Substitutions in a nanobody against methylmalonyl-CoA epimerase

The target was methylmalonyl-CoA epimerase: MIKKVHHIAVVVKDLDEALQLYDNLFGAKPSKIETLPEQGVKAALLPMAEGGEIELLEPIDPQGGVAKFLESKGEGIHHVCLETDNVDQELCTLADKGVQLIDKQGRPGLAGKVGFVHPKSTKGVLFELAQKV

The starting nanobody, numbered sequentially along its chain, was: EVQLVESGGGLVQPGGSLTLSCAASGSTFSSQGLAWYRQAPGKKRELVAGISSGGSTNYADSVKGRFTISRDNAKNSVYLQMNSLRAEDTAVYYCAVKSDIAPGPSHWGQGTLVTVSS

Computed backbone of the complex, before any changes:
């Protein structure tokens, strides 16, 4: 069962510049800034007052998926993360519906156990499914 | 389902050499980037070397000039030649398939241990 929108991830060229911009425009401040070598990014988490968050991503692996997205699509929304009770079950259900998956089963991620759904079947939106651990 | 099987790990003295191999199953090998990662005890998993579908390579600064990544699309295999090994190269080495869009690799092998000890 999909419970809520967990976060929206935005790819930026320069994390420090984007943090200053979002603070200036919206008063949004990071709760955490972390370099994630396994994921090929430097990330900042910007929580909202009533729940939900914006995740800013700066690529640090030039051959990684986030860098390729930035190169082909530019700065902007990278993915939408949906929270679920069971990522593996949701991925299985999507596969049975003929949806193309990036991850056929859950793997460790920043939001817990996660799995990505290919945008081909979803009107061009990269979705992440996340299960709190 | 895609599976990655690493081999070639073992015990080696400083200054020695090893070749790691990774055999992949699946229809997308030749169209995707491949990489070697490593994880030393108590540390985060880090990129060692990557190779694109077109053959372009990148290396961590700590291994540049000592390690060489290569791929053989006919055999669905990726290799890591490790020369001039040092104690700090001791880690579990993982083969991975890079995603074209998502953060981080989409598939991982189970790992092969490399121990560099005098």
């Amino acid at each position: 069962m999909i419970k809520k929108v967990h976060h929206i991830a935005v790819v930026v060229k320069d994390l420090d510049e984007a943090l200053q911009l979002y603070d200036n425009l919206f008063g949004a401040k990071p709760s955490k800034i972390e370099t994630l070598p396994e994921q090929g990014v430097k990330a900042a988490l910007l929580p909202m007052a009533e729940g939900g968050e914006i995740e800013l991503l700066e690529p640090i692996d030039p051959q990684g998926g986030v860098a390729k997205f930035l190169e082909s699509k530019g700065e902007g929304i990278h993915h939408v993360c949906l929270e679920t009770d069971n990522v593996d079950q949701e991925l299985c259900t999507l596969a049975d519906k003929g949806v193309q998956l990036i991850d056929k089963q859950g793997r460790p991620g920043l939001a817990g156990k996660v799995g990505f759904v290919h945008p081909k079947s979803t009107k061009g939106v990269l979705f992440e499914l996340a299960q709190k651990v | 389902e895609v599976q990655l099987v690493e081999s070639g790990g073992g015990l080696v003295q400083p200054g020695g050499s090893l070749t790691l191999s990774c055999a992949a199953s699946g229809s997308t090998f030749s169209s995707q980037g491949l990489a070697w990662y490593r994880q030393a005890p108590g540390k985060k998993r880090e990129l060692v070397a990557g190779i694109s579908s077109g053959g372009s390579t990148n290396y961590a600064d700590s291994v540049k000039g000592r390690f060489t990544i290569s791929r053989d699309n006919a055999k669905n295999s990726v290799y890591l030649q490790m020369n001039s090994l040092r104690a700090e190269d001791t880690a579990v080495y993982y083969c991975a398939v890079k995603s074209d869009i998502a953060p981080g690799p989409s598939h991982w092998g189970q790992g092969t241990l490399v121990t560099v000890s005098s």

All structures and effects on binding were computed predictions, and none was measured.

Mutant 1. P103I/P105Q/S106K altered the binder's CDR3 loop. P103 had rested against target Q39, V66, H78 and F116, with a backbone hydrogen bond to R107, while binder P105 and S106 made only glancing contact. Predicted affinity fell sharply, and the starting design remained the baseline. No reliable binding arrangement emerged. Losing the well-packed P103 ring was a plausible cause, though removing two prolines may also have made the loop too flexible.

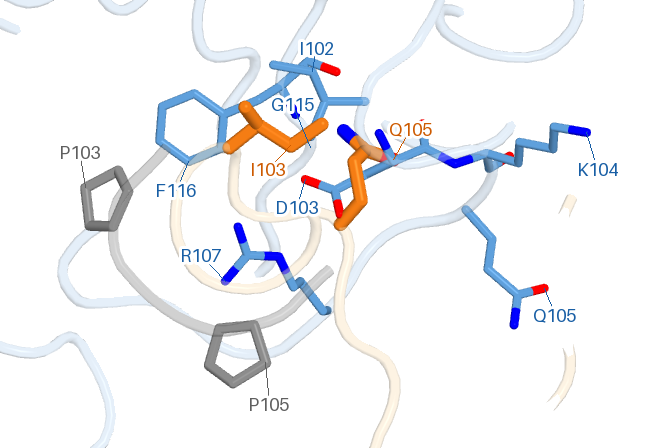
P103I and P105Q are laid onto the earlier pose near target R107 and F116, with old side chains gray, new ones orange and target residues blue. These views use one predicted model apiece and draw its polar contacts as dashes; the text counts only contacts that most of the models share.

Mutant 2. I51L changed a CDR2 residue that had only grazed target Q63. Bearing this substitution, the binder was predicted to bind with about the same strength, and the baseline was retained. Leucine also grazed Q63, and binder D100 gained packing against target K68. Exchanging similar hydrophobic side chains at the rim apparently mattered little.

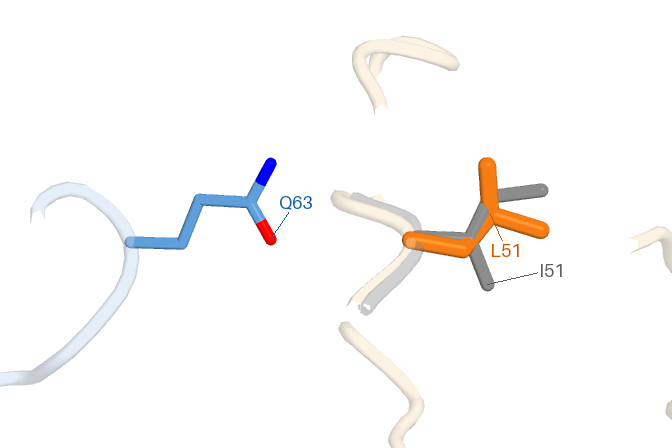
I51L is shown beside target Q63.

Mutant 3. D100E/I101L/S106D changed CDR3. D100 had formed a salt bridge with target K68, I101 had packed against target F69, P119 and L126, and S106 had brushed target I102 and D103. The modelled hold was essentially unchanged, so the baseline stood. E100 kept the salt bridge, while L101 kept a backbone hydrogen bond to target H78 and shifted onto I102, H118 and P119. Conserving charge and hydrophobicity probably preserved the fit.

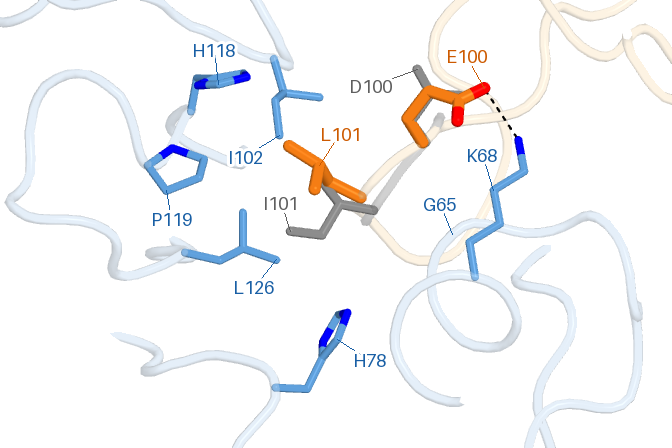
I101L and D100E appear with target K68, H78, I102, H118 and P119.

Mutant 4. G104Q/P105Y replaced a glycine that had made a backbone-to-backbone hydrogen bond with target Q39, and a proline that had skimmed target E38 and R107. In this mutant, the predicted hold was far weaker, and the pair was discarded. The binder could not be placed confidently. Glycine needs little room and permits unusual backbone angles, either of which the loop may have required.

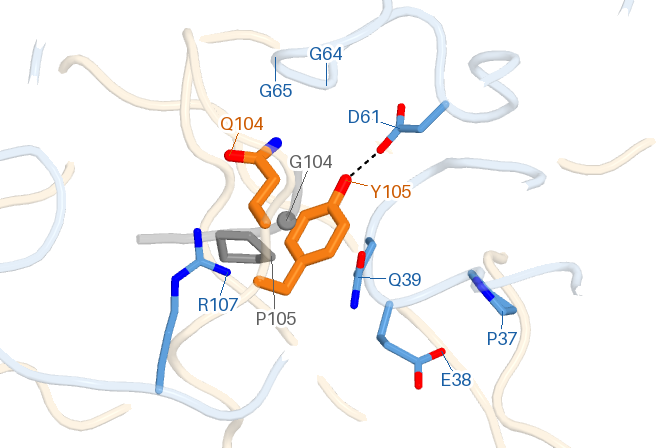
G104Q and P105Y are shown with target E38, Q39 and R107.

Mutant 5. I51H/K98R/S106L spanned CDR2 and CDR3. K98 had formed a salt bridge with target D61 and lain against Q63, whereas binder I51 and S106 were peripheral. Predicted affinity improved, and this mutant became the baseline. R98 kept the same partners, H51 remained marginal, and L106 lightly touched target I102, D103 and R107. Arginine's broad charged group may have suited D61 better, but some contacts elsewhere disappeared, and the gain could not be traced to any one substitution.

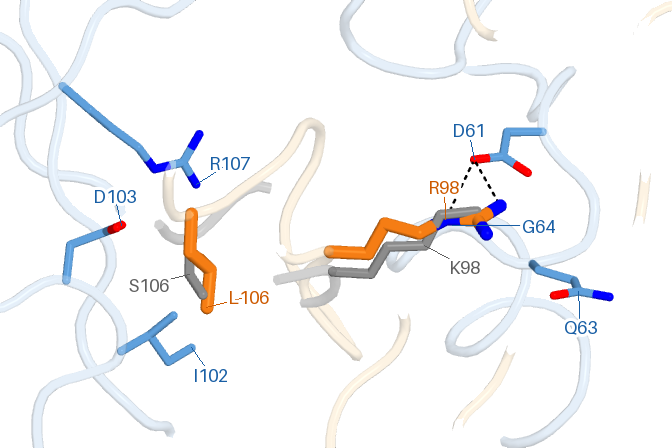
K98R and S106L appear with target D61, Q63, I102, D103 and R107.

Mutant 6. H51I/D100E/I101V combined a reversion with two conservative changes. H51 had grazed target Q63, D100 had paired with target K68, and I101 had nestled against target F69, I102 and L126. The binder's modelled grip was loosened, and the baseline was kept. I51 made no steady contact, E100 lost the salt bridge, and V101 packed only against target L126. Since glutamate had kept the bridge in mutant 3, the shorter valine may have seated the loop less well, though its effect was not isolated.

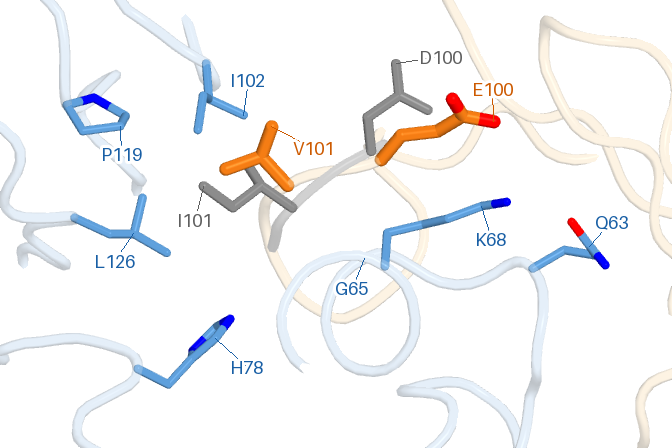
I101V and D100E are shown with target K68, H78, I102 and L126.

Mutant 7. S56R/R98Y/L106G replaced the arginine paired with target D61, along with residues lightly touching target Q63 (S56) and the I102 region (L106). Computed affinity fell, and none of the substitutions was kept. Y98 hydrogen-bonded to target D61 and lay against D61, Q63 and G64, R56 made a backbone hydrogen bond to target Q63, and G106 only brushed target D103. A neutral tyrosine may have been a poor exchange for a charge pair.

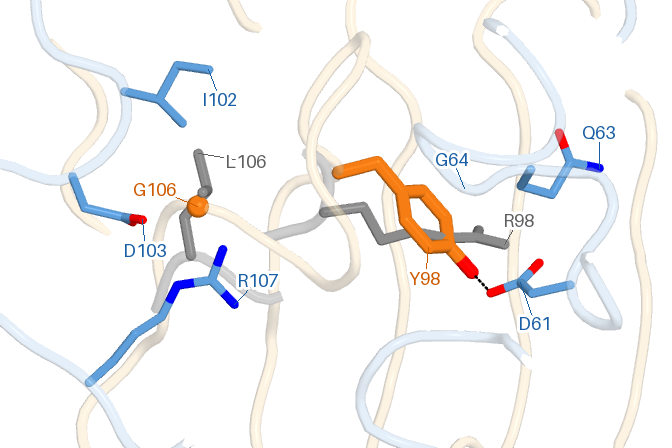
R98Y and L106G appear with target D61, Q63, G64 and D103.

Mutant 8. Q32K/N58Q changed CDR1 and CDR2. Q32 had lacked any steady contact, while N58 had hydrogen-bonded to target D61 and packed against Q63. Bearing both substitutions, the binder was predicted to bind more strongly and became the baseline. K32 still had no steady partner, Q58 kept the asparagine's contacts, and binder R98 gained a hydrogen bond to target Q63. The longer amide may have adjusted this polar cluster, although a contribution from K32 could not be excluded.

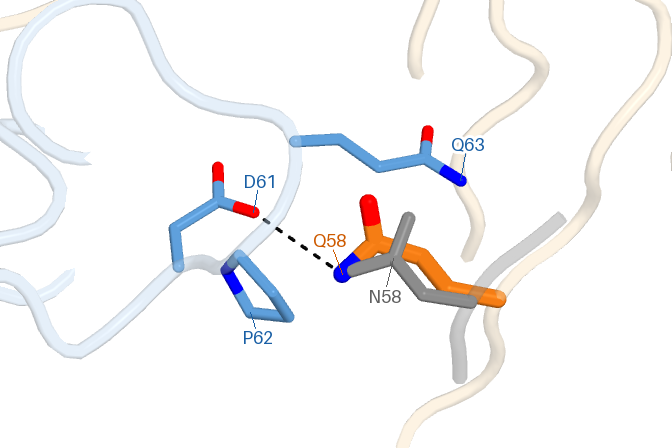
N58Q is shown beside target D61, P62 and Q63.

Mutant 9. In T57Q/S99W/G104E, the old threonine had scarcely reached target Q63, but S99 and G104 had bonded backbone to backbone with target G65 and Q39, respectively. With these substitutions, the predicted hold loosened greatly, and the baseline stood. No dependable complex was obtained. Larger side chains probably obstructed the close approach of the backbones, in keeping with mutant 4, which also lacked G104.

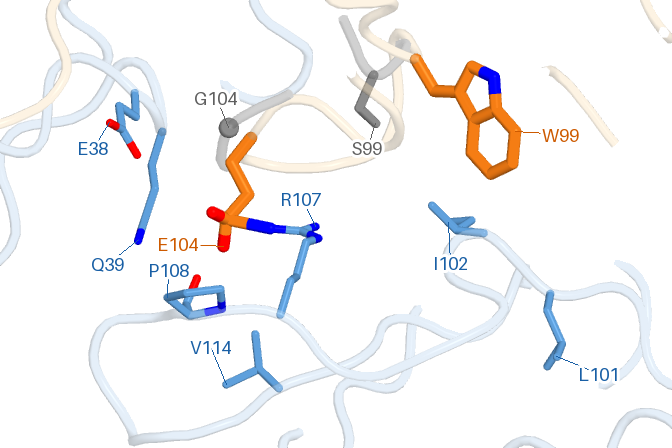
G104E and S99W appear with target E38, Q39, I102 and R107.

Mutant 10. P103S/L106D removed the proline seated against target V66, H78 and F116 and the leucine bordering target I102, D103 and R107. The modelled hold was much weaker, and the mutant was set aside. Its position on the target was again uncertain. As in mutant 1, losing the rigid, nonpolar ring was a likely cause, but the new aspartate may have shared responsibility.

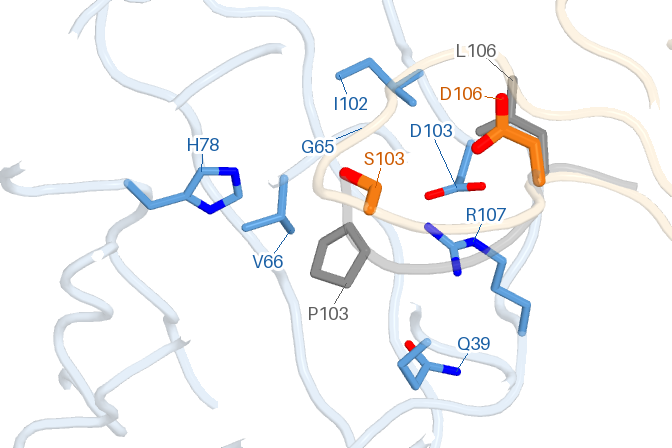
P103S and L106D are laid onto the earlier pose near target V66, H78, D103 and R107.

Mutant 11. G50T added a side chain where CDR2 had only just met target Q63. Predicted affinity was compromised, so glycine stayed. T50 packed against Q63 and hydrogen-bonded to it, but binder K44 lost its links to target E34 and T35, and binder Q58 lost its bond to target D61. The added bulk may have shifted the binder, costing more elsewhere than it gained locally.

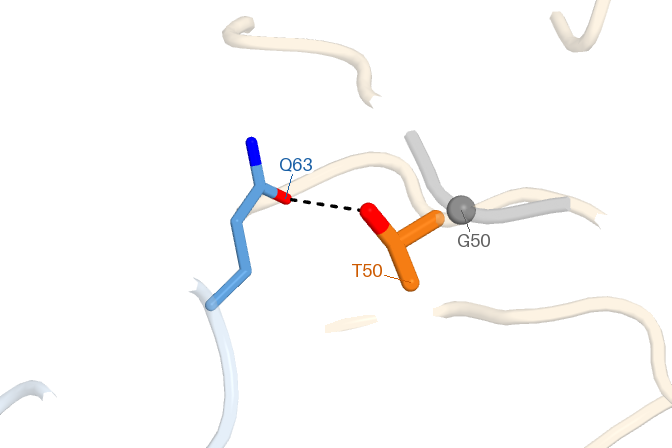
G50T is shown beside target Q63.

Mutant 12. The binder was altered by Q58N/R98K/L106D. Both Q58 and R98 had engaged target D61 and Q63, while L106 had skirted target I102, D103 and R107. Its predicted grip was greatly loosened, and the baseline was retained. N58 hydrogen-bonded to target Q63 instead of D61, K98 kept the arginine's contacts, and D106 lay near target I102 and D103. Repulsion from D103 may have compounded the two reversions, although aspartate had been tolerated in place of serine in mutant 3.

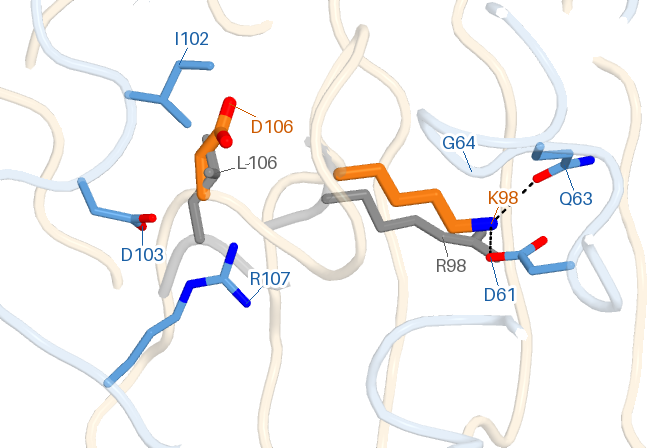
R98K and L106D appear with target D61, Q63, I102 and D103.

Mutant 13. Q58Y replaced the CDR2 glutamine that had hydrogen-bonded to target D61 and rested against Q63. Predicted affinity rose, and the mutant became the baseline. Y58 gave up that bond and packed against target P62 and Q63. In the binder's framework, L47 gained packing against target D61, while R45 lost its packing against target E38. This single substitution suggested that an aromatic face suited the proline-containing target loop better than a flexible amide did.

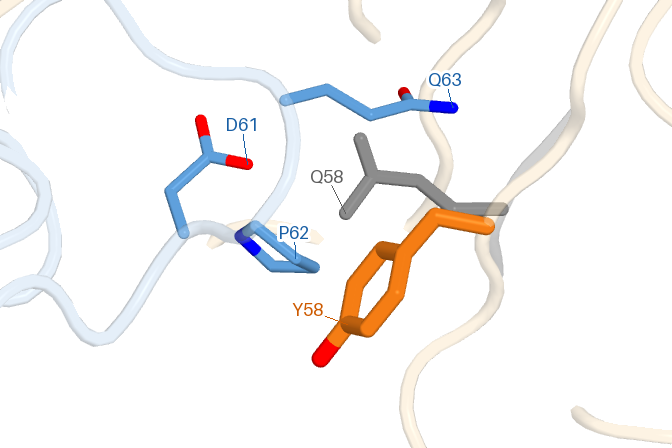
Q58Y is shown with target D61, P62 and Q63.

Mutant 14. Y58N/R98K restored two starting residues. Y58 had covered target P62 and Q63, and R98 had bonded to target D61 and Q63. Bearing these substitutions, the binder was expected to bind less strongly, and neither was kept. N58 engaged target Q63 without packing against P62, and K98 kept the salt bridge but lost the hydrogen bond to target Q63. Both losses probably contributed. Mutant 12 differed from this one only in carrying D106, yet fell further from a weaker baseline, which implied that leucine was preferable there.

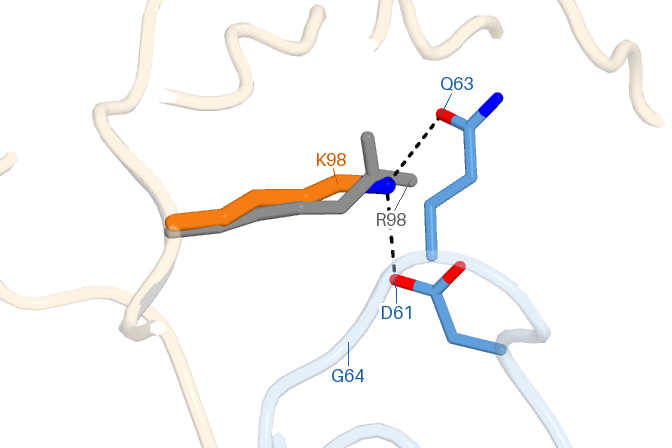
R98K appears with target D61, Q63 and G64.

Mutant 15. S99G/I101F/A102L changed the centre of CDR3. S99 had bonded to the backbone of target G65, I101 had packed against target F69, I102 and L126, and A102 had met target F116. The modelled hold loosened markedly, and the baseline stood. F101 lay against target K68, F69, S72 and K73, while L102 took over contacts with target G65, I102 and L126. Binder G99 and P103 lost their backbone hydrogen bonds. The larger hydrophobic residues seemed to have pushed the loop out of register.

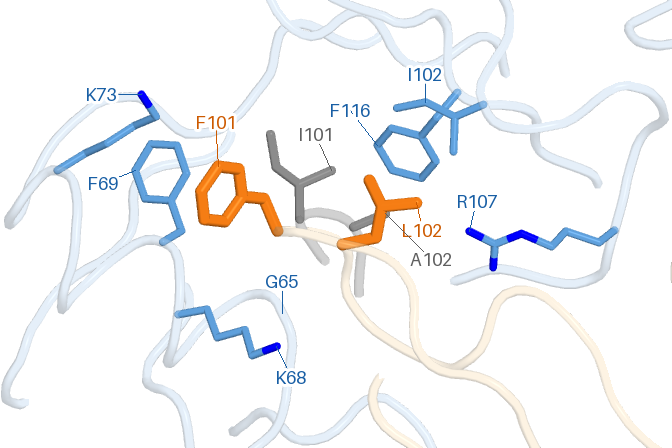
I101F and A102L are shown with target K68, F69, K73, I102 and F116.

The best design was mutant 13, which carried Q32K/I51H/N58Y/K98R/S106L relative to the start. It was predicted to bind far better than the starting nanobody, with moderate confidence in its modelled interface.

Its sequence was: EVQLVESGGGLVQPGGSLTLSCAASGSTFSSKGLAWYRQAPGKKRELVAGHSSGGSTYYADSVKGRFTISRDNAKNSVYLQMNSLRAEDTAVYYCAVRSDIAPGPLHWGQGTLVTVSS

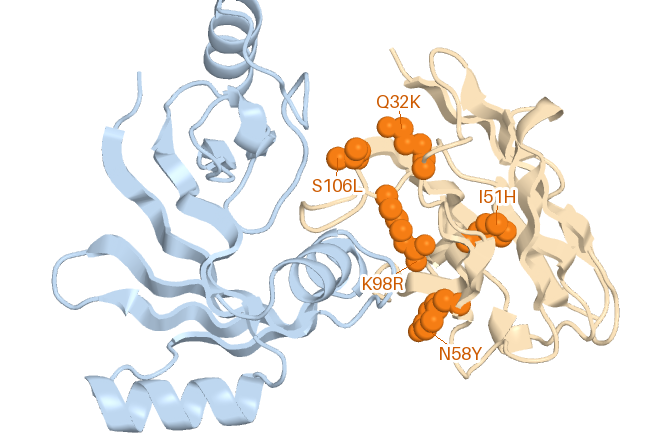
The final complex is shown with the target pale blue, the binder pale orange and the side chains that differ from the start as orange spheres.

Overall, the predictions favored a binder that preserved the compact CDR3 segment from S99 to G104. Small residues at 99 and 104 made backbone bonds to target G65 and Q39, and an acidic residue at 100 paired with target K68. A medium-sized aliphatic residue at 101, alanine at 102 and proline at 103 covered the target surface formed by V66, F69, H78, I102, F116 and L126. At the target's D61–Q63 loop, the predictions favored a positive residue, probably arginine, at binder position 98 and tyrosine at 58, the only improvement obtained from a lone substitution. Binder K32 and H51 were carried along without separate evidence of benefit. Disfavored changes to the binder included threonine at 50, aspartate in place of L106 and, in combined mutants, loss of P103 or added bulk at 99, 101, 102 and 104.